# Side-chain replacements in a minibinder for a DUF6933 protein

The target is a DUF6933 domain-containing protein from a Thermoanaerobaculia bacterium.

Target sequence: MNALRCTARLRKRLGLEDLPEPGPGSAALGDWYANLLTVDRQPLVLAVSERSLLAVVLPARDLKNLARHFLHAVRERLVRIGVDEAAVEKEMACLQPLAFAATRSRSVLGSLNEFVFQLEARAAHPLGRDWTPRSFEDELGEVPCSPLGYDHPVAVARRLLGAEATLLRGPWGVRASDETIH

Starting binder: SPEPEYYVTAVTPKSQLTFPALSEEEAERFAEIIEEIMEDHEENLAEELAEIDASGDDDDDRRRR

The predicted pose of the binder on its target:
Amino acid sequence: MNALRCTARLRKRLGLEDLPEPGPGSAALGDWYANLLTVDRQPLVLAVSERSLLAVVLPARDLKNLARHFLHAVRERLVRIGVDEAAVEKEMACLQPLAFAATRSRSVLGSLNEFVFQLEARAAHPLGRDWTPRSFEDELGEVPCSPLGYDHPVAVARRLLGAEATLLRGPWGVRASDETIH
Amino acid sequence: SPEPEYYVTAVTPKSQLTFPALSEEEAERFAEIIEEIMEDHEENLAEELAEIDASGDDDDDRRRR
Repeated sequence: MNALRCTARLRKRLGLEDLPEPGPGSAALGDWYANLLTVDRQPLVLAVSERSLLAVVLPARDLKNLARHFLHAVRERLVRIGVDEAAVEKEMACLQPLAFAATRSRSVLGSLNEFVFQLEARAAHPLGRDWTPRSFEDELGEVPCSPLGYDHPVAVARRLLGAEATLLRGPWGVRASDETIH
Repeated sequence: SPEPEYYVTAVTPKSQLTFPALSEEEAERFAEIIEEIMEDHEENLAEELAEIDASGDDDDDRRRR
């Protein structure tokens, strides 16, 4: 069973302490790691895939339904990065049912924490004043990550889900074979 | 729109972020904000890692009540 692995802070907010470890899951993106953050006094949940570091960002105002909102956010994110509909449905079926669990990977937790810092830093800057959960997801999806061999979360997620041979990047931040002038 | 003449660079173990500023005062103010955010996240990460350390070497499922 795949899990949403919540930080101690998020588990306390959910009232979910002493969670058992679930058996192994089959999702191509693995389990997801989630933490709370606050941006412009708005509580959010940031969750990242353990295998791709692909991020979803959702409001934290209805935490009793976190699993449902998380699954919806994952589905929408996979569609938006151009994953084939059949592959999206297969991945979503692996995440249902979804367990809640504690965090285990120091590396994924470190990457999750780094992403929280990046969102807060960007939102504190005047040019970040018009942020949305989707703009945060898009920005994080293009960050080169050392745990991924400096590849990007979107590229890794597409590769794990069988969307190979399609260039995922525009002209900014990457050299692409058919890009225009930067 | 004015062009940026100053930059603030935040360096972490995992990344480097650069933010433009229109004046030296704006850059200094933003750098202070960034330092506070960095310190807060370093503390939060240390707390989460300590929790993993407290449970990571043991079979926590067998000790639940």

Every structure and binding outcome here comes from computation, and none is measured.

## S15D + E48P + L49F

Problem: Binder Ser15 hydrogen-bonds to target Glu114 and Gln118. In the binder's helix, Glu48 bonds to the target backbone at Ala8 and Arg9, and Leu49 rests against target Arg106. What follows from replacing all three?

Solution: Computed binding goes down sharply, and the variant cannot be placed reliably. Proline probably disturbs the helix, while aspartate may repel target Glu114. The starting design remains the incumbent.

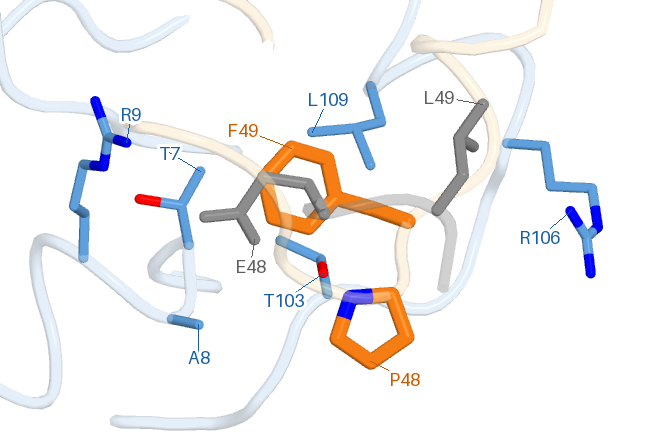
E48P + L49F laid onto the earlier pose near target Ala8, Arg9 and Arg106, with old side chains gray, new ones orange and target residues blue. Each close-up shows one of several predicted models, with close polar atoms joined by dashes; a bond that most other predictions lack is treated as absent in the text.

## S15H + E48R

Problem: How do histidine and arginine fare in place of the binder's hydrogen-bonding Ser15 and Glu48?

Solution: The calculation strongly disfavors them, again giving no trustworthy pose. Arginine cannot accept hydrogen bonds from backbone amides as glutamate can, and may repel target Arg9, though His15 could share the blame.

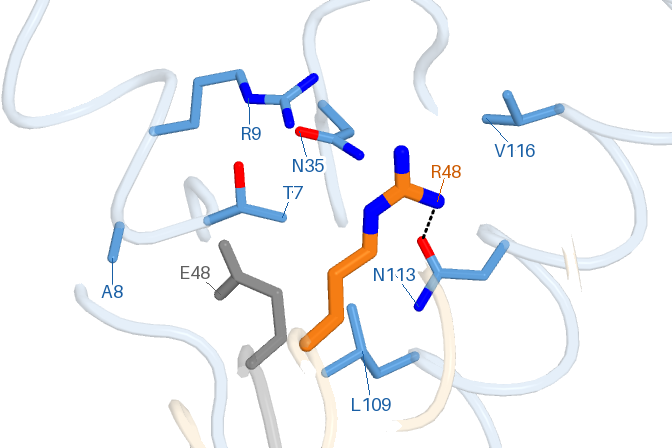
E48R near target Thr7, Ala8, Arg9 and Leu109.

## E48Q + E51R + D61E

Problem: Binder Glu48 grips the target backbone, Glu51 forms a salt bridge with target Arg11, and Asp61 has no lasting contact. What do these replacements do?

Solution: This variant is expected to be a weaker binder. Gln48 still touches target Thr7 and Leu109 but loses the backbone bonds, and Arg51 loses the salt bridge. Removing negative charge beside target arginines is a plausible cost.

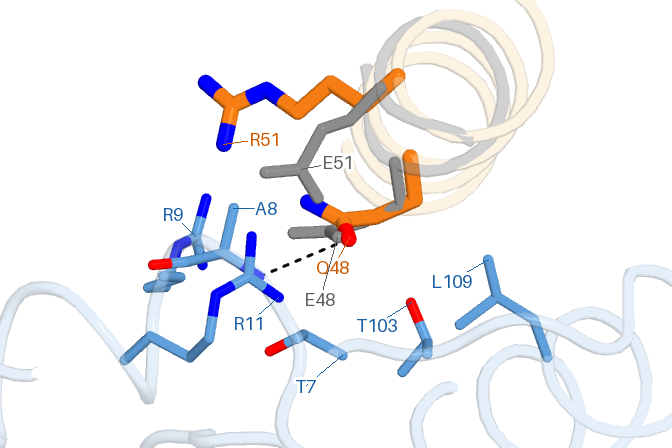
E48Q + E51R beside target Ala8, Arg9 and Arg11.

## L17I + F30R + S55L

Problem: Binder Leu17 lies on target Phe117 and Gln118, Phe30 covers target Ala124 and His125, and Ser55 grazes target Arg104. How does the interface respond?

Solution: The combination is computed to be highly unfavorable. Ile17 keeps the same partners and Leu55 stays peripheral. Arg30 hydrogen-bonds to target His125 and the Ala121 backbone, but binder Pro20 loses its hold on His125. A charge probably disrupts this largely nonpolar cluster.

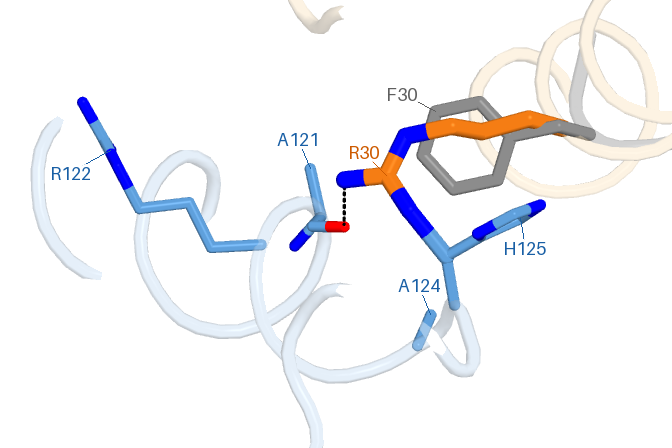
F30R among target Ala121, Ala124 and His125.

## F19Y + H41Q + D58S

Problem: Binder Phe19 meets target Ala121, Arg122 and His125. Binder His41 touches target Val116 and Phe117 and bonds to Glu120, while the binder's Asp58 skims target Arg104. Do these replacements matter?

Solution: Computed binding holds about level, so the incumbent stays. Tyr19 retains target Ala121 and His125, Gln41 gives up Glu120, and Ser58 makes a backbone hydrogen bond to target Arg106. Gains and losses may cancel.

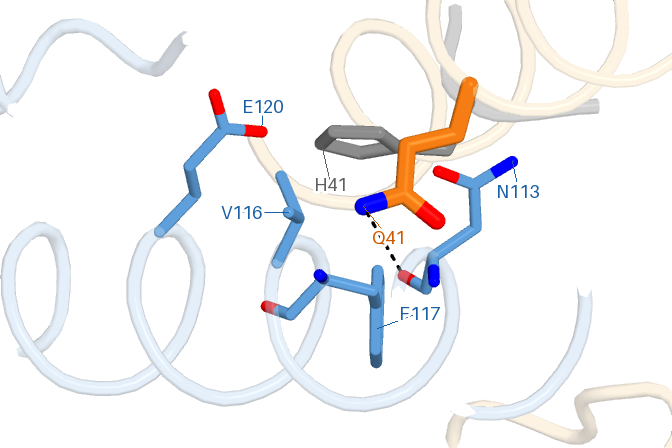
H41Q near target Val116, Phe117 and Glu120.

## D61G + R64Y

Problem: Asp61 and Arg64, in the binder's tail, have no persistent target partners. What does replacing them do?

Solution: The calculation is essentially indifferent, and neither is kept. The new residues also stay clear of the target, which likely explains the result.

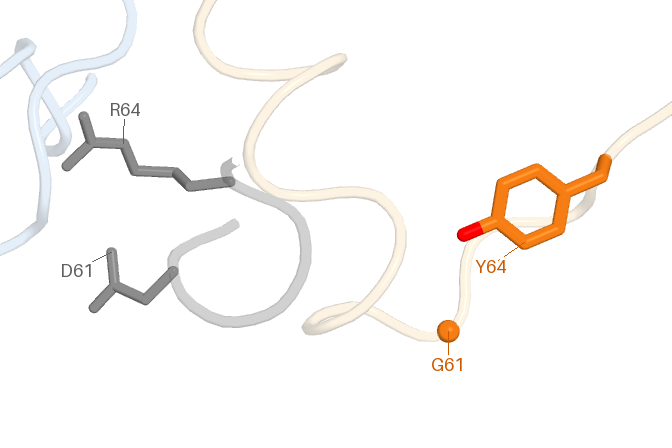
D61G + R64Y, with the old binder laid onto the new pose and no target residue close enough to draw.

## L17Y + M38V

Problem: Binder Leu17 and Met38 both touch target Phe117. What if one grows and the other shrinks?

Solution: Predicted binding hardly moves, leaving the incumbent in place. Both still touch Phe117. Tyr17 adds hydrogen bonds to target Glu114 and Gln118, but binder Ser15 loses its bond to Glu114, perhaps offsetting the gain.

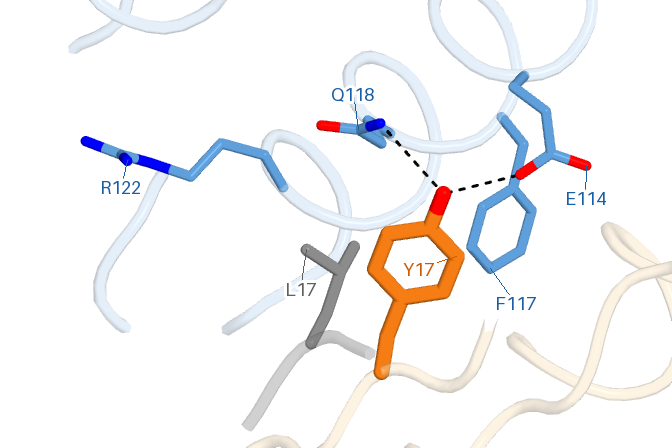
L17Y beside target Glu114, Phe117 and Gln118.

## I34Y + E47V

Problem: In the binder's helix, Ile34 sits against target Phe117 and Ala121, while Glu47 has no regular partner. How do tyrosine and valine compare?

Solution: Computed binding goes down. Tyr34 keeps only Ala121, and binder Phe30 shifts from target Ala124 toward Pro126. The ring may be too bulky here, although Val47, still out of contact, could affect the helix.

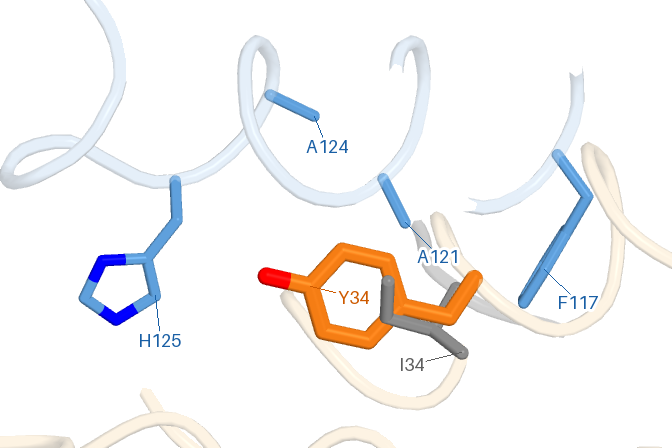
I34Y near target Phe117, Ala121 and Ala124.

## A10S + P20A + D58E

Problem: On the binder's strands, Ala10 touches target Phe117, and Pro20 both leans on target His125 and bonds to it through the backbone. Binder Asp58 brushes target Arg104. What is the effect of replacing them?

Solution: The variant is disfavored by the calculation. Ser10 scarcely reaches Phe117, Ala20 keeps only the backbone bond, and Glu58 has no stable partner. Thinner nonpolar contact with the two target rings is a likely cause.

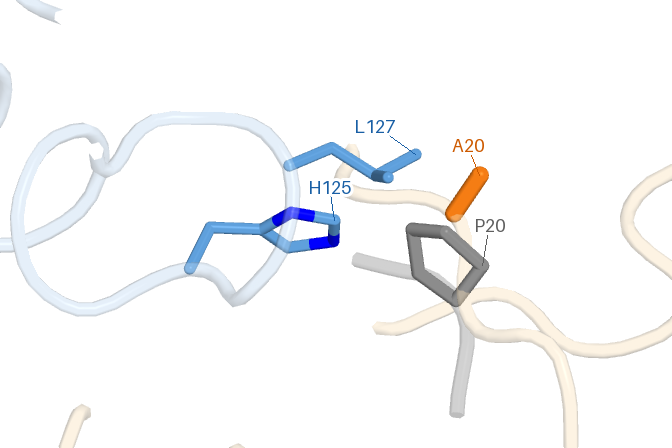
P20A beside target His125 and Leu127.

## H41N + N44F

Problem: Binder His41 touches target Val116, Phe117 and Glu120, and binder Asn44 hydrogen-bonds to target Arg9. What do asparagine and phenylalanine make of these helix positions?

Solution: Computed binding goes up, and this variant becomes the incumbent. Asn41 hydrogen-bonds to both the side chain and backbone of target Asn113, while Phe44 lies against target Thr7, Arg9 and Asn35. The short amide seems well matched to Asn113, a partner the longer Gln41 did not engage, but either replacement could contribute.

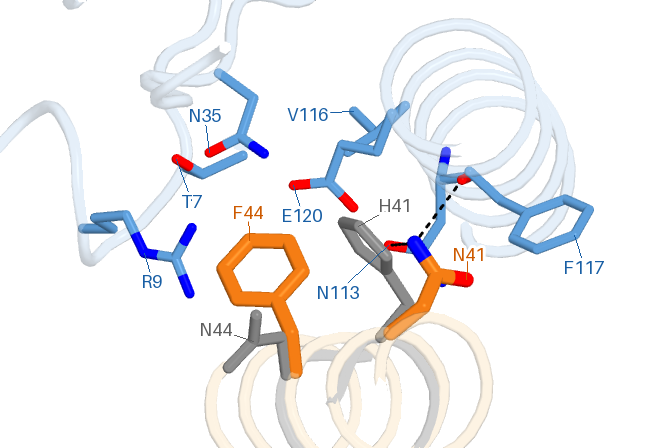
H41N + N44F near target Thr7, Arg9, Asn35 and Asn113.

## I52V + D60V

Problem: Binder Ile52 now rests on target Arg104 and Arg106, and Asp60 is free in the binder's tail. What does valine do at each?

Solution: Computed binding is about unchanged, and neither is adopted. Val52 only grazes the target and Val60 stays away. Binder Leu49 gains target Leu109 and binder Glu51 regains its bridge to Arg11, possibly compensating.

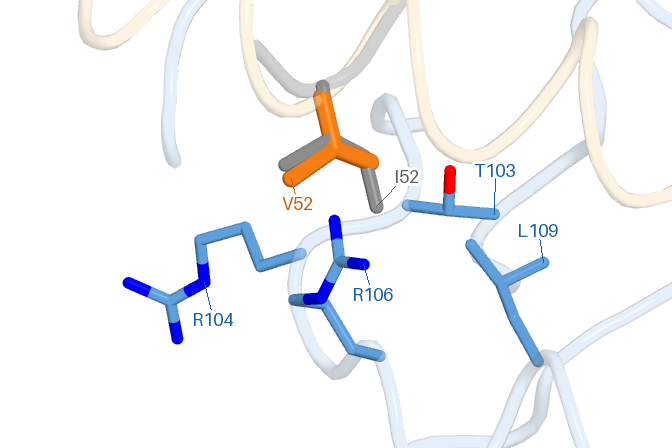
I52V near target Thr103, Arg104, Arg106 and Leu109.

## K14Y + A21L + F44N

Problem: Binder Lys14 touches target Glu114 from a loop, binder Ala21 has no steady partner, and binder Phe44 covers target Thr7, Arg9 and Asn35. What happens with Tyr14, Leu21 and the original Asn44?

Solution: The result is expected to be a stronger binder and takes over as incumbent. Tyr14 lies over target Gly110 and Glu114, where glycine leaves room for a ring. Leu21 reaches target Pro126, as does binder Phe30, and binder Leu22 meets target Leu127. This wider nonpolar coverage plausibly helps, though no replacement is isolated. Asn44 makes only glancing contact, so Phe44 appears dispensable here.

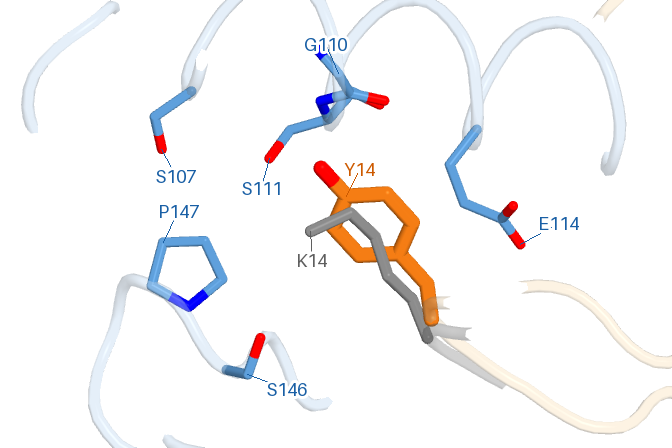
K14Y near target Gly110, Ser111 and Glu114.

## A10L + F19D + L21Q

Problem: Binder Ala10 touches target Phe117, Phe19 spans target Ala121, Arg122 and His125, and Leu21 meets target Pro126. How do these strand replacements fare?

Solution: Computed binding drops steeply and the pose shifts. Leu10 leaves Phe117, Asp19 holds only His125, and Gln21 moves to target Leu127. Binder Thr12 also loses target Glu114 and Phe117. Crowding at position 10 and loss of the ring at 19 may both dislodge the strands.

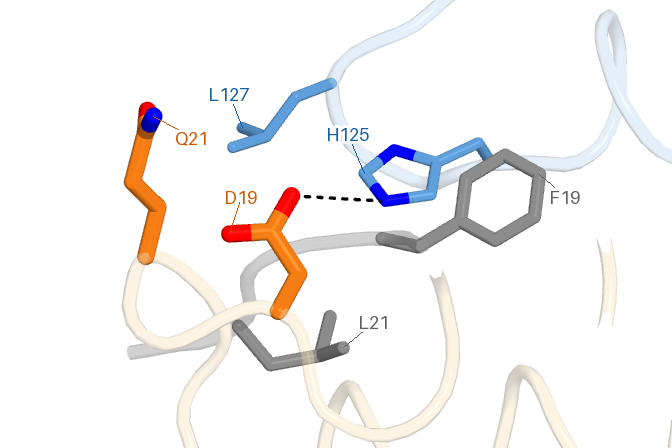
F19D + L21Q near target His125 and Leu127, with the old binder laid onto the new pose.

## E26I + L45I

Problem: Binder Glu26 lightly brushes target Pro126, and binder Leu45 sits against target Leu109 and Asn113. What does isoleucine bring to each?

Solution: The pair is computed to be unfavorable. Ile26 settles onto Pro126 and Ile45 keeps both partners, so the contacts offer little explanation. Isoleucine's branching near the backbone may suit the helix less well.

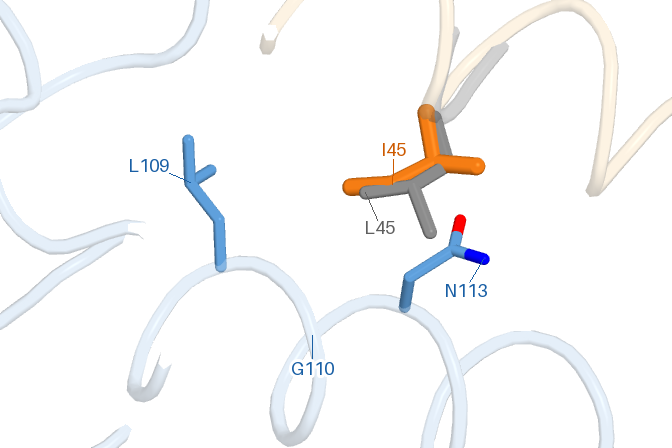
L45I beside target Leu109, Gly110 and Asn113.

## Y14T + F19E + I34D

Problem: Binder Tyr14 covers target Gly110 and Glu114, while the binder's Phe19 and Ile34 share target Ala121. What comes of threonine and two acids?

Solution: The variant is expected to be a far weaker binder, with no dependable pose. Putting charges into a nonpolar patch is probably costly, and threonine offers less surface than tyrosine.

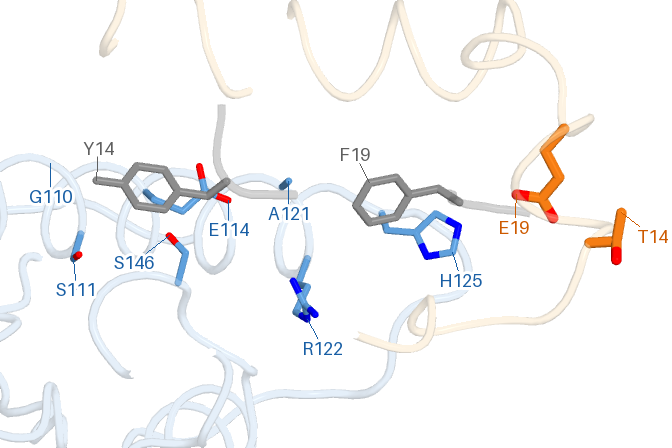
Y14T + F19E laid onto the earlier pose near target Gly110, Glu114, Ala121 and His125.

## L22Y + E51A

Problem: Binder Leu22 touches target Leu127, and binder Glu51 contacts target Ala8 and pairs with Arg11. How much do these contacts count?

Solution: The calculation shows no clear preference, and the incumbent stands. Tyr22 loses steady contact and Ala51 merely skims Ala8, while the binder's Ile34 and Asn41 regain target Phe117. The salt bridge seems expendable, which points toward position 48 in the earlier E48Q + E51R + D61E result without ruling out repulsion from Arg51.

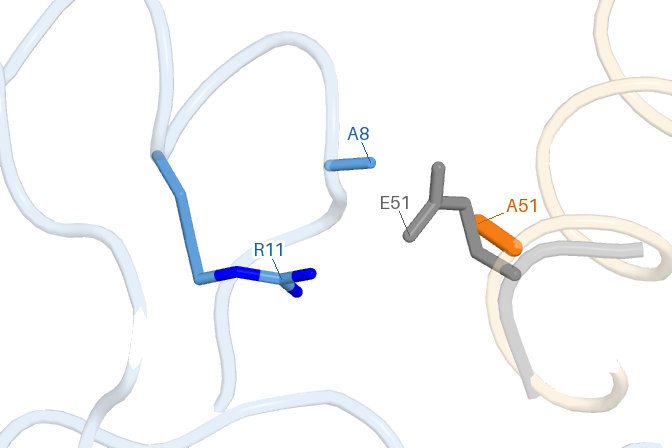
E51A beside target Ala8 and Arg11.

## The resulting design

The best design carries K14Y + A21L + H41N, with position 44 back at asparagine. It is expected to be a much stronger binder than the start, and its interface is predicted with confidence.

Final binder: SPEPEYYVTAVTPYSQLTFPLLSEEEAERFAEIIEEIMEDNEENLAEELAEIDASGDDDDDRRRR

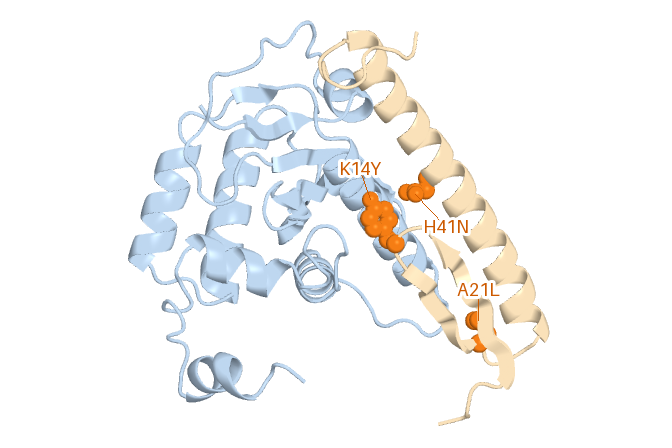
The final complex, with the target pale blue, the binder pale orange and side chains that differ from the start as orange spheres.

## What this target wants

The predictions favor nonpolar cover over target Phe117, Ala121 and His125. The binder supplies it with a small Ala10, an aromatic residue at 19, Pro20, Phe30, and aliphatic side chains at 34, 37 and 38. Position 17 accepts leucine or tyrosine. The favored design extends this cover with Tyr14 over target Gly110 and Leu21 against target Pro126.

The favored polar contacts are binder Thr12 and Ser15 with target Glu114, Asn41 with target Asn113, and Glu48 with the target backbone at Ala8 and Arg9. Nearby, binder Leu45 covers target Leu109, and the binder's Asp53 and Asp58 pair with target Arg106. Binder positions 22, 51 and 52 and the far tail appear more forgiving.

The predictions argue against replacing binder Ser15 or Glu48, placing charges at 19, 30 or 34, or adding bulk at 10 or 34. Since every variant combines replacements, these preferences remain inferences.